Reading the interface of a minibinder against an LprI-like protein

The target is a lysozyme inhibitor LprI-like N-terminal domain-containing protein from Rhodobacterales, possibly just one domain of it. Its site combines helix surfaces, bearing both acidic and nonpolar side chains, with glycine-rich loops.

Target sequence: MIRYAFLALTLAGPAAAQDLAFSPEATETCLARDGADCIGRSADACMEETSGGSSTPVMGACFEKELSWWDDRLNTVYGKAMEAAKTADAAEGERPLTEQKALREMQRAWIAFRDAKCDWETVQWGGGTGAGPARLACLMQETGAQTRVLERRLEAR

Starting binder, 66 residues: MSESIERKVEELEERLKGMNPLEVFRLYFRYQKLLQREADSPDGDERRIEEYQALIEAIRRHFKGQ

Folding the sequences together gives this model.
Amino acid sequence: MIRYAFLALTLAGPAAAQDLAFSPEATETCLARDGADCIGRSADACMEETSGGSSTPVMGACFEKELSWWDDRLNTVYGKAMEAAKTADAAEGERPLTEQKALREMQRAWIAFRDAKCDWETVQWGGGTGAGPARLACLMQETGAQTRVLERRLEAR
Amino acid sequence: MSESIERKVEELEERLKGMNPLEVFRLYFRYQKLLQREADSPDGDERRIEEYQALIEAIRRHFKGQ
Repeated sequence: MIRYAFLALTLAGPAAAQDLAFSPEATETCLARDGADCIGRSADACMEETSGGSSTPVMGACFEKELSWWDDRLNTVYGKAMEAAKTADAAEGERPLTEQKALREMQRAWIAFRDAKCDWETVQWGGGTGAGPARLACLMQETGAQTRVLERRLEAR
Repeated sequence: MSESIERKVEELEERLKGMNPLEVFRLYFRYQKLLQREADSPDGDERRIEEYQALIEAIRRHFKGQ
């Protein structure tokens, strides 16, 4: 399901990610009260409430669930930002760098940056069992942060 | 690494012995957020950055020793 030139496929959960007690409610509640530090709250609740939540497969699966939730939210806000860019560009007339082009190019560069940053974090674990959850947590944090950047920018228009 | 940071690392290493993997990873994620916030600050304290990096590495070592 490809819409905005993100990763072409939906995220697949780990094979051991079964019967997770995941809900986005903790993150949604934090965001609704304009809270700081909202990213990761639903994954943390998932790890606390899921049987075996202290195991690395379950921790990774919980991070992947919140990452997927942020990815869906990012796709939504990116679509809205692109529509706003189209409207603004129509008002500006022809120019070599449009808001649509700049937004698309920024998001593509951000994807490359996120992937590289989280690869760098992963290799610092030296193959330890924490590397999987650490990678997914890194991706979750970066994707949530970018989502909030676009949401705040859209709100300020 | 300063002796103050070495002492904090040693204190963390002792604390980690009593923590399960979930608790350890929560602390790891917290230090990663603190590191990012300090690194992004125009007035970021280089000593705090060094401290968070050392604490994160101590946690990675702990997981390798499990």

All structures and binding outcomes here are computational estimates, and none has been measured. Each variant is built on and compared with the best design so far, called the template. Changes are always in the binder.

Binder L22 rests on target M47 and S54, F25 sits among target M59, F63, W125, P133 and A134, and R26 forms salt bridges with target D44 and E48. What do L22N, F25I and R26K do together?

Result: The modelled interaction gets much weaker, and no reliable pose emerges. Lysine keeps the charge, but a polar residue at 22 and a smaller one at 25 probably sacrifice nonpolar packing.

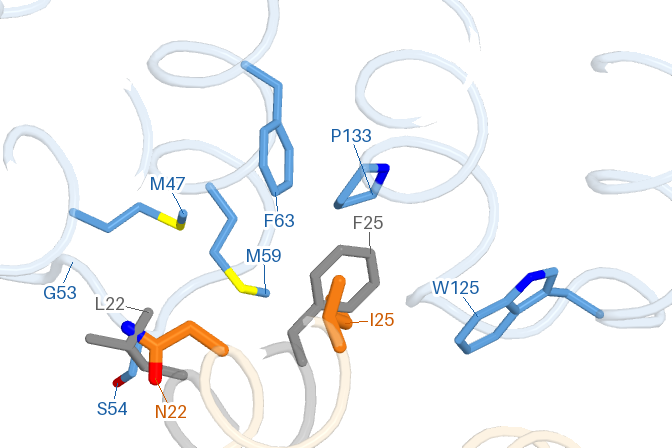
F25I and L22N near target M47, S54, M59 and W125, with old side chains gray, new ones orange and target residues blue. Each close-up shows one of several predicted models, with close polar atoms joined by dashes; the discussion ignores those that don't recur across predictions.

Binder E23 makes no lasting contact, while K64 lies against target W125. How does a variant with E23Q and K64A fare?

Result: Predicted binding is about the same, so the template stays. Neither new residue holds onto the target, suggesting that the lysine's contact is dispensable.

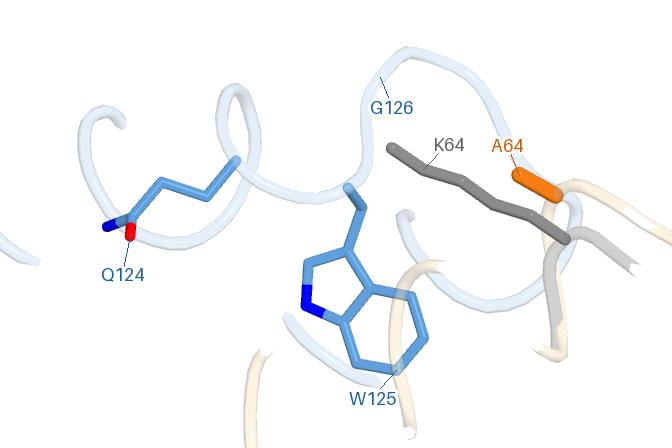
K64A beside target Q124, W125 and G126.

Binder Q32 hydrogen-bonds to target E121, and K64 still leans on target W125. What follows from Q32K with K64L?

Result: This variant is expected to be a stronger binder and becomes the template. K32 makes a salt bridge with E121, and L64 settles against target G126. Pairing opposite charges could help, as could laying a nonpolar side chain on exposed glycine backbone, but their effects cannot be separated.

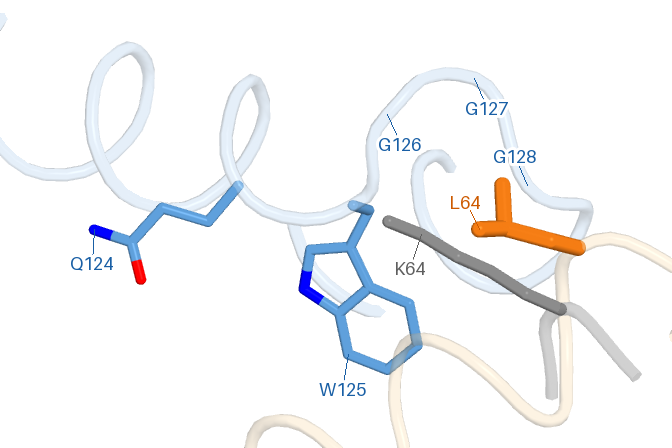
K64L with target residues Q124 through G128.

Binder F63 contacts target T56, W125 and G130 and shares a backbone hydrogen bond with T129, while binder L64 meets target G126. What happens with F63L and L64M?

Result: The modelled interaction becomes far weaker. Both new side chains touch only W125, and binder N20 and P21 lose their contacts around target S54. A looser hold on the loops may contribute.

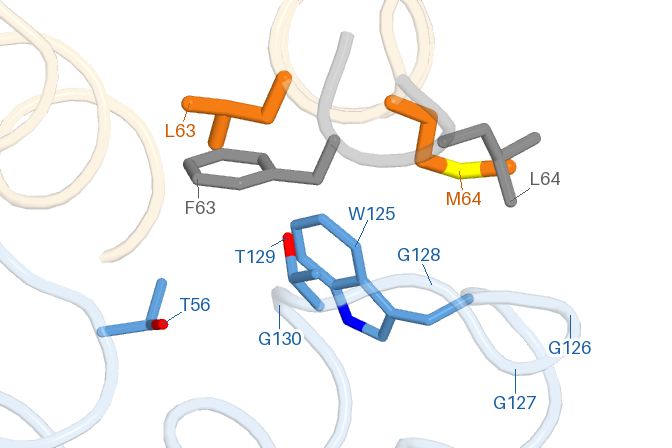
F63L and L64M near target T56 and W125 through G130.

Binder L22 covers target M47 and S54, R26 pairs with target D44 and E48, and L64 touches target G126. How do L22I, R26I and L64E compare?

Result: A much weaker binder is expected, with no dependable placement on the target. Isoleucine cannot form salt bridges, so the loss of R26 is a plausible cause.

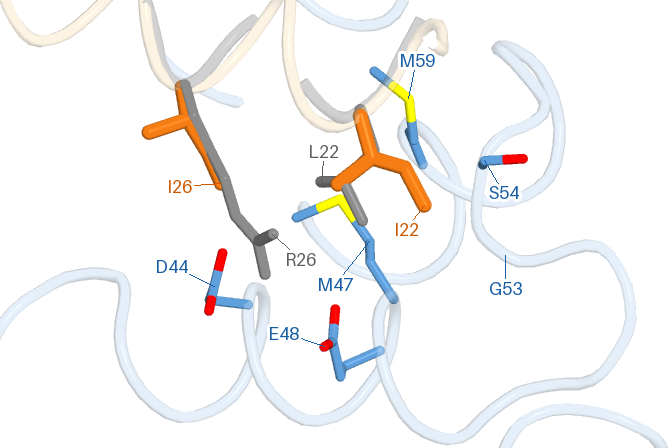
L22I and R26I overlaid on the template's pose, near target D44, M47, E48 and S54.

Binder L22 and R26 have those same partners, and binder F63 spans target T56, W125 and G130. What about L22W, R26N and F63Y?

Result: The modelled interaction weakens sharply, and the pose is uncertain. Asparagine removes the charge facing the target's acids, while either larger aromatic residue might crowd its neighbours.

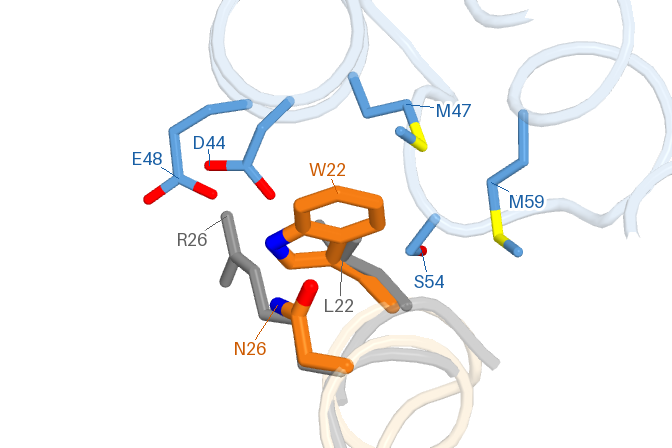
L22W and R26N overlaid on the template's pose, near target D44, M47, E48 and M59.

Binder R26 bridges target D44 and E48, F29 lies against target F63 and A137, and L64 meets target G126. Where do R26V, F29N and L64D lead?

Result: This variant is expected to bind far more weakly and finds no convincing pose. It gives up the arginine's charge and makes two nonpolar contact residues polar, any of which could matter.

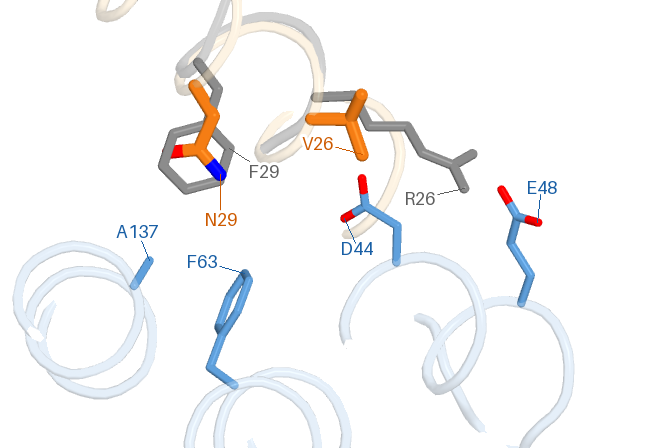
R26V and F29N with target D44, E48, F63 and A137.

Binder F29 contacts target F63 and A137, whereas E57 and G65 have no regular partner. What is the effect of F29L, E57A and G65N?

Result: The modelled interaction gets stronger, and all three changes enter the template. L29 keeps the contact with target F63, binder F25 regains its own contact with that ring, and L64 reaches target G128. The smaller leucine may let its neighbours seat better, though A57 and N65, still without contacts, could act through the binder's fold.

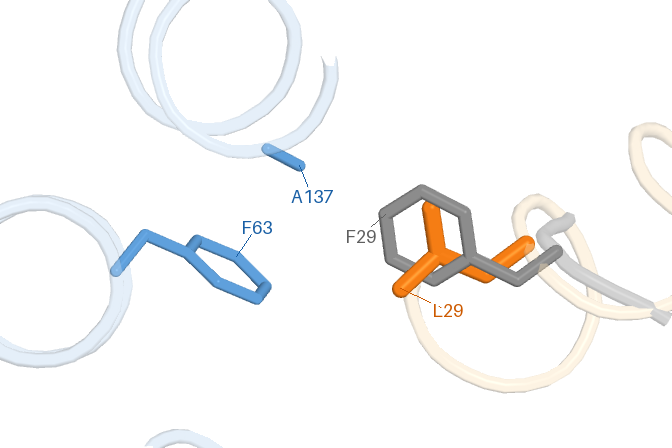
F29L beside target F63 and A137.

Binder L22 now touches target M47, S54 and M59, Y28 rests on target W125, and Q36 has no persistent contact. How does the template respond to L22M, Y28M and Q36N?

Result: Predicted binding falls steeply, leaving no trustworthy pose. Methionine may be a poor substitute for tyrosine's flat ring against the tryptophan, although that change is not tested alone.

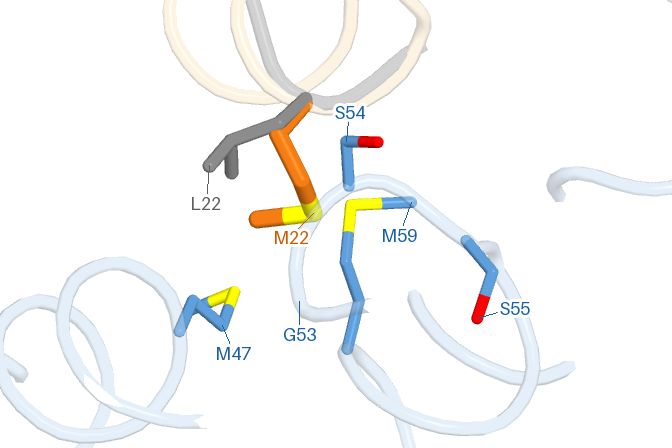
L22M overlaid on the template's pose, near target M47, S54 and M59.

Binder F25 occupies the patch around target M59, F63 and W125, K32 pairs with target E121, and R60 lies along target Q124 and W125. What comes of F25Q, K32Q and R60I?

Result: The variant is expected to be a much weaker binder, and its position is unresolved. Since the starting design docks with Q32, the likelier causes are a polar amide in the nonpolar patch and the loss of arginine's reach at 60.

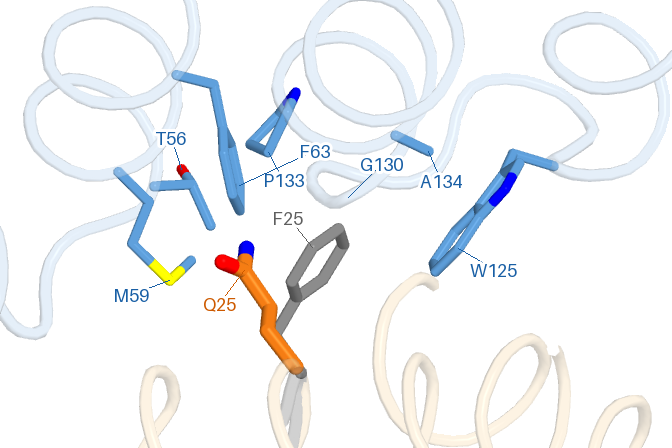
F25Q overlaid on the template's pose, among target M59, F63, W125, P133 and A134.

Binder N20 grazes target S54, P21 brushes target S54 and M59, and L64 sits against target G128. What do N20D, P21T and L64D bring?

Result: The modelled interaction is essentially unchanged, and the template is retained. All three new residues touch the target only lightly, and binder Y28 gains a hydrogen bond to target W125. Position 64 apparently tolerates an acid, so L64D is unlikely to explain the earlier decline with R26V and F29N.

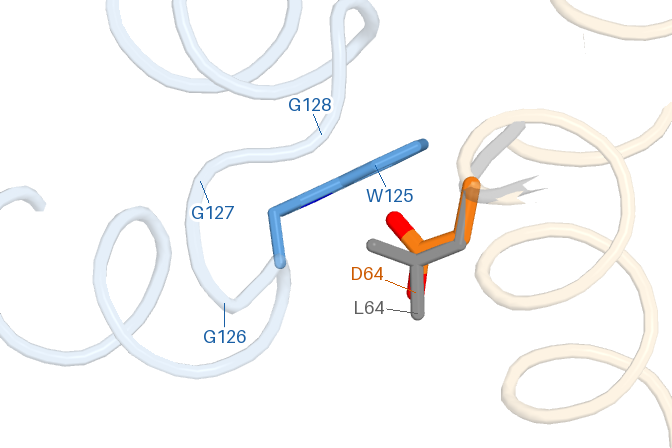
L64D with target residues W125 through G128.

Binder K32 pairs with target E121, binder F63 contacts target T56, W125 and G130, and L64 meets target G128. How do K32N, F63M and L64H perform?

Result: Expected binding stays about level, and the changes are not kept. N32 hydrogen-bonds to E121, M63 contacts only W125, and H64 skims G128. New hydrogen bonds from binder Q36 to target K117 and E121 may compensate. Leucine at 63 also touched only W125, so that position's contacts do not explain the different outcomes.

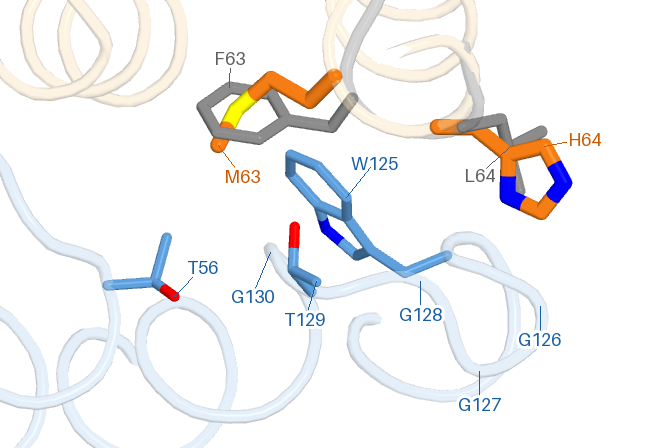
F63M and L64H near target T56 and W125 through G130.

Binder P21 lightly touches target S54 and M59, L22 contacts both along with M47, and R26 pairs with target D44 and E48. What happens under P21K, L22F and R26E?

Result: The modelled interaction gets far weaker, with no well-defined complex. Glutamate would face two target acids, probably turning attraction into repulsion, and the other changes may add to the cost.

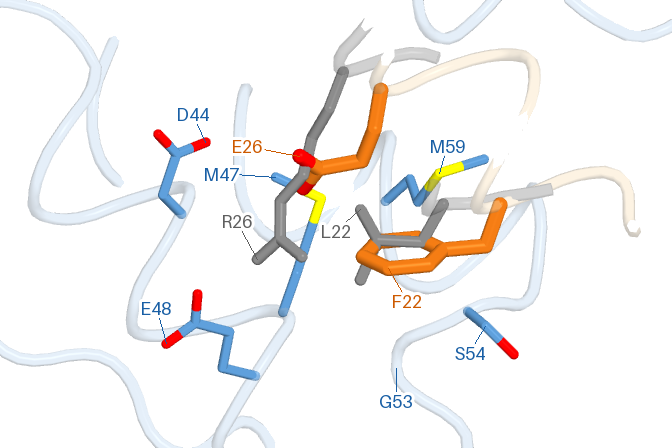
L22F and R26E near target D44, M47, E48, S54 and M59.

Binder I59, in the third helix, has no sustained contact with the target. What does I59V do alone?

Result: No real change in binding is predicted, and I59 stays. Valine just grazes target W125, consistent with a peripheral position that can spare a methyl group.

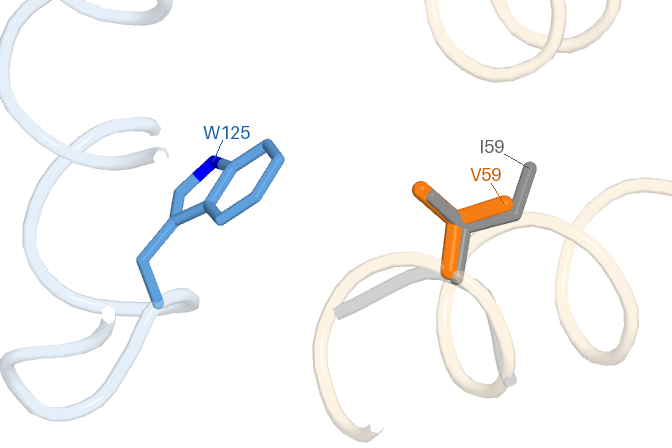
I59V beside target W125.

Binder L29 contacts target F63, K33 brushes target D37, and L64 meets target G128. How does a variant with L29V, K33Y and L64V compare?

Result: It is expected to be a far weaker binder and cannot be placed with confidence. Valine is shorter and less suited to a helix than leucine, so it may fall short of target F63, while tyrosine removes a positive charge near D37.

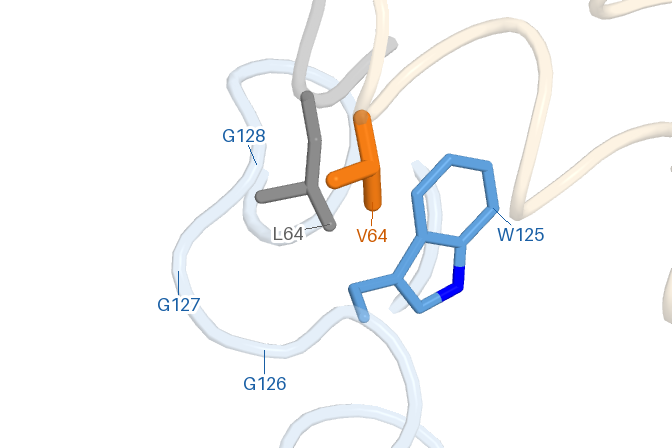
L64V with target residues W125 through G128.

Binder L22 lies on target M47, S54 and M59, R26 bridges target D44 and E48, and K33 lightly meets target D37. What follows from L22M, R26Q and K33H?

Result: The modelled interaction is much weaker, though a pose survives. M22 keeps leucine's partners and H33 lies against D37, but Q26 only grazes D44 and M47. The missing salt bridges are the most evident explanation.

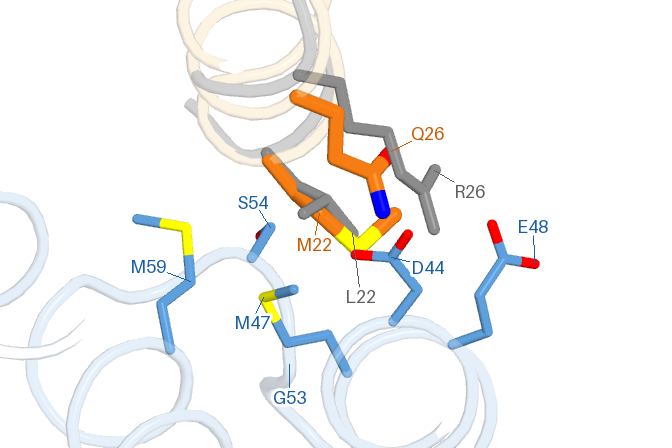
L22M and R26Q near target D44, M47, E48, S54 and M59.

Binder F25 touches target M59, F63, W125, P133 and A134, while K33 sits at the edge of target D37. What is the effect of F25L and K33Q?

Result: A much weaker binder is expected, without a credible pose. Leucine is nonpolar but may be too small for the space the ring fills. Losing the charge at 33 could also contribute.

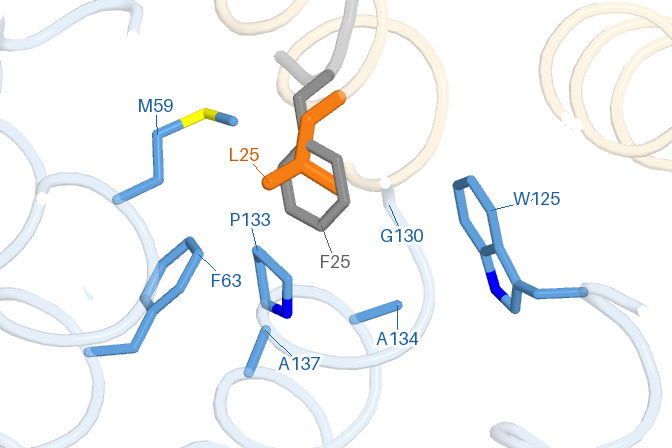
F25L among target M59, F63, W125, P133 and A134.

Binder L22 nestles against target M47, S54 and M59, and K32 forms its salt bridge with target E121. Where do L22S and K32Y lead?

Result: The modelled interaction weakens greatly. S22 keeps S54 and M59 but loses M47, Y32 lies against E121 without a salt bridge, and binder L64 leaves target G128. Reduced nonpolar cover at 22 and bulk at 32 are both plausible causes.

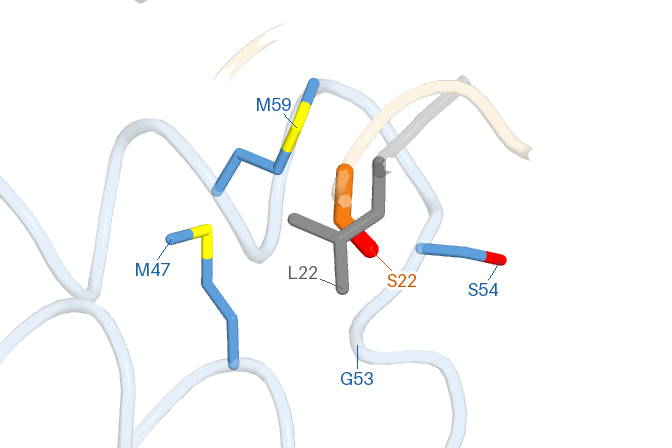
L22S near target M47, G53, S54 and M59.

Binder L16, in the first helix, makes no consistent contact with the target. What does L16S do alone?

Result: This variant is expected to be a stronger binder and becomes the template. S16 also stays clear of the target, but backbone hydrogen bonds appear from binder L22 to target S54 and from binder F63 to target T129. The effect seems indirect, perhaps a shift in how the binder's helices sit.

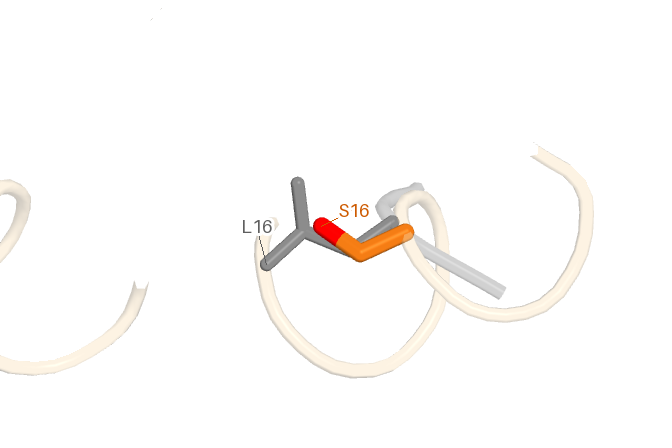
L16S, with no target residue close enough to be drawn.

The best design overall carries L16S, F29L, Q32K, E57A, K64L and G65N. It is expected to be a much stronger binder than the start, and its interface is predicted with confidence.

Final sequence: MSESIERKVEELEERSKGMNPLEVFRLYLRYKKLLQREADSPDGDERRIEEYQALIAAIRRHFLNQ

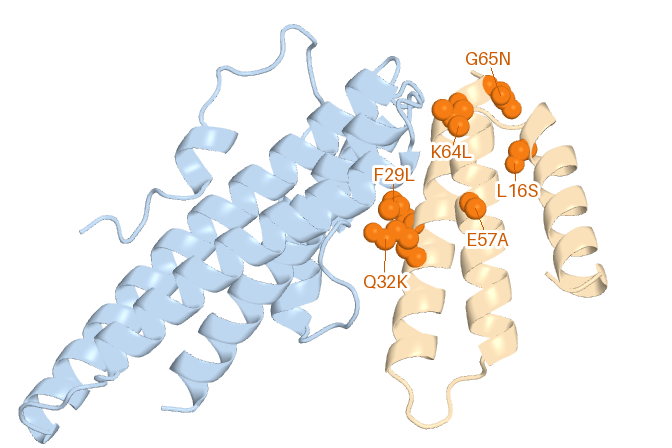
The final complex, with the target pale blue, the binder pale orange and side chains that differ from the start as orange spheres.

The predictions favor a nonpolar centre flanked by positive charges. On the binder's second helix, that means leucine at 22 against target M47, S54 and M59, phenylalanine at 25 among target M59, F63, W125, P133 and A134, tyrosine at 28 on target W125, and leucine at 29 on target F63. Binder R26 pairs with target D44 and E48, K32 with E121, and K33 with D37. On the third helix, binder R60 lies along target Q124 and W125, while binder F63 and L64 meet the glycine-rich loop. Positions 32, 63 and 64 accept some alternatives, and serine is favored over leucine at 16, outside the interface.

The predictions argue against removing or reversing the charge at 26, and against smaller or polar residues at 22 and 25. Every variant altering 22, 25, 26 or 33 is expected to be a much weaker binder, but each carries several changes, so the individual requirements remain inferences.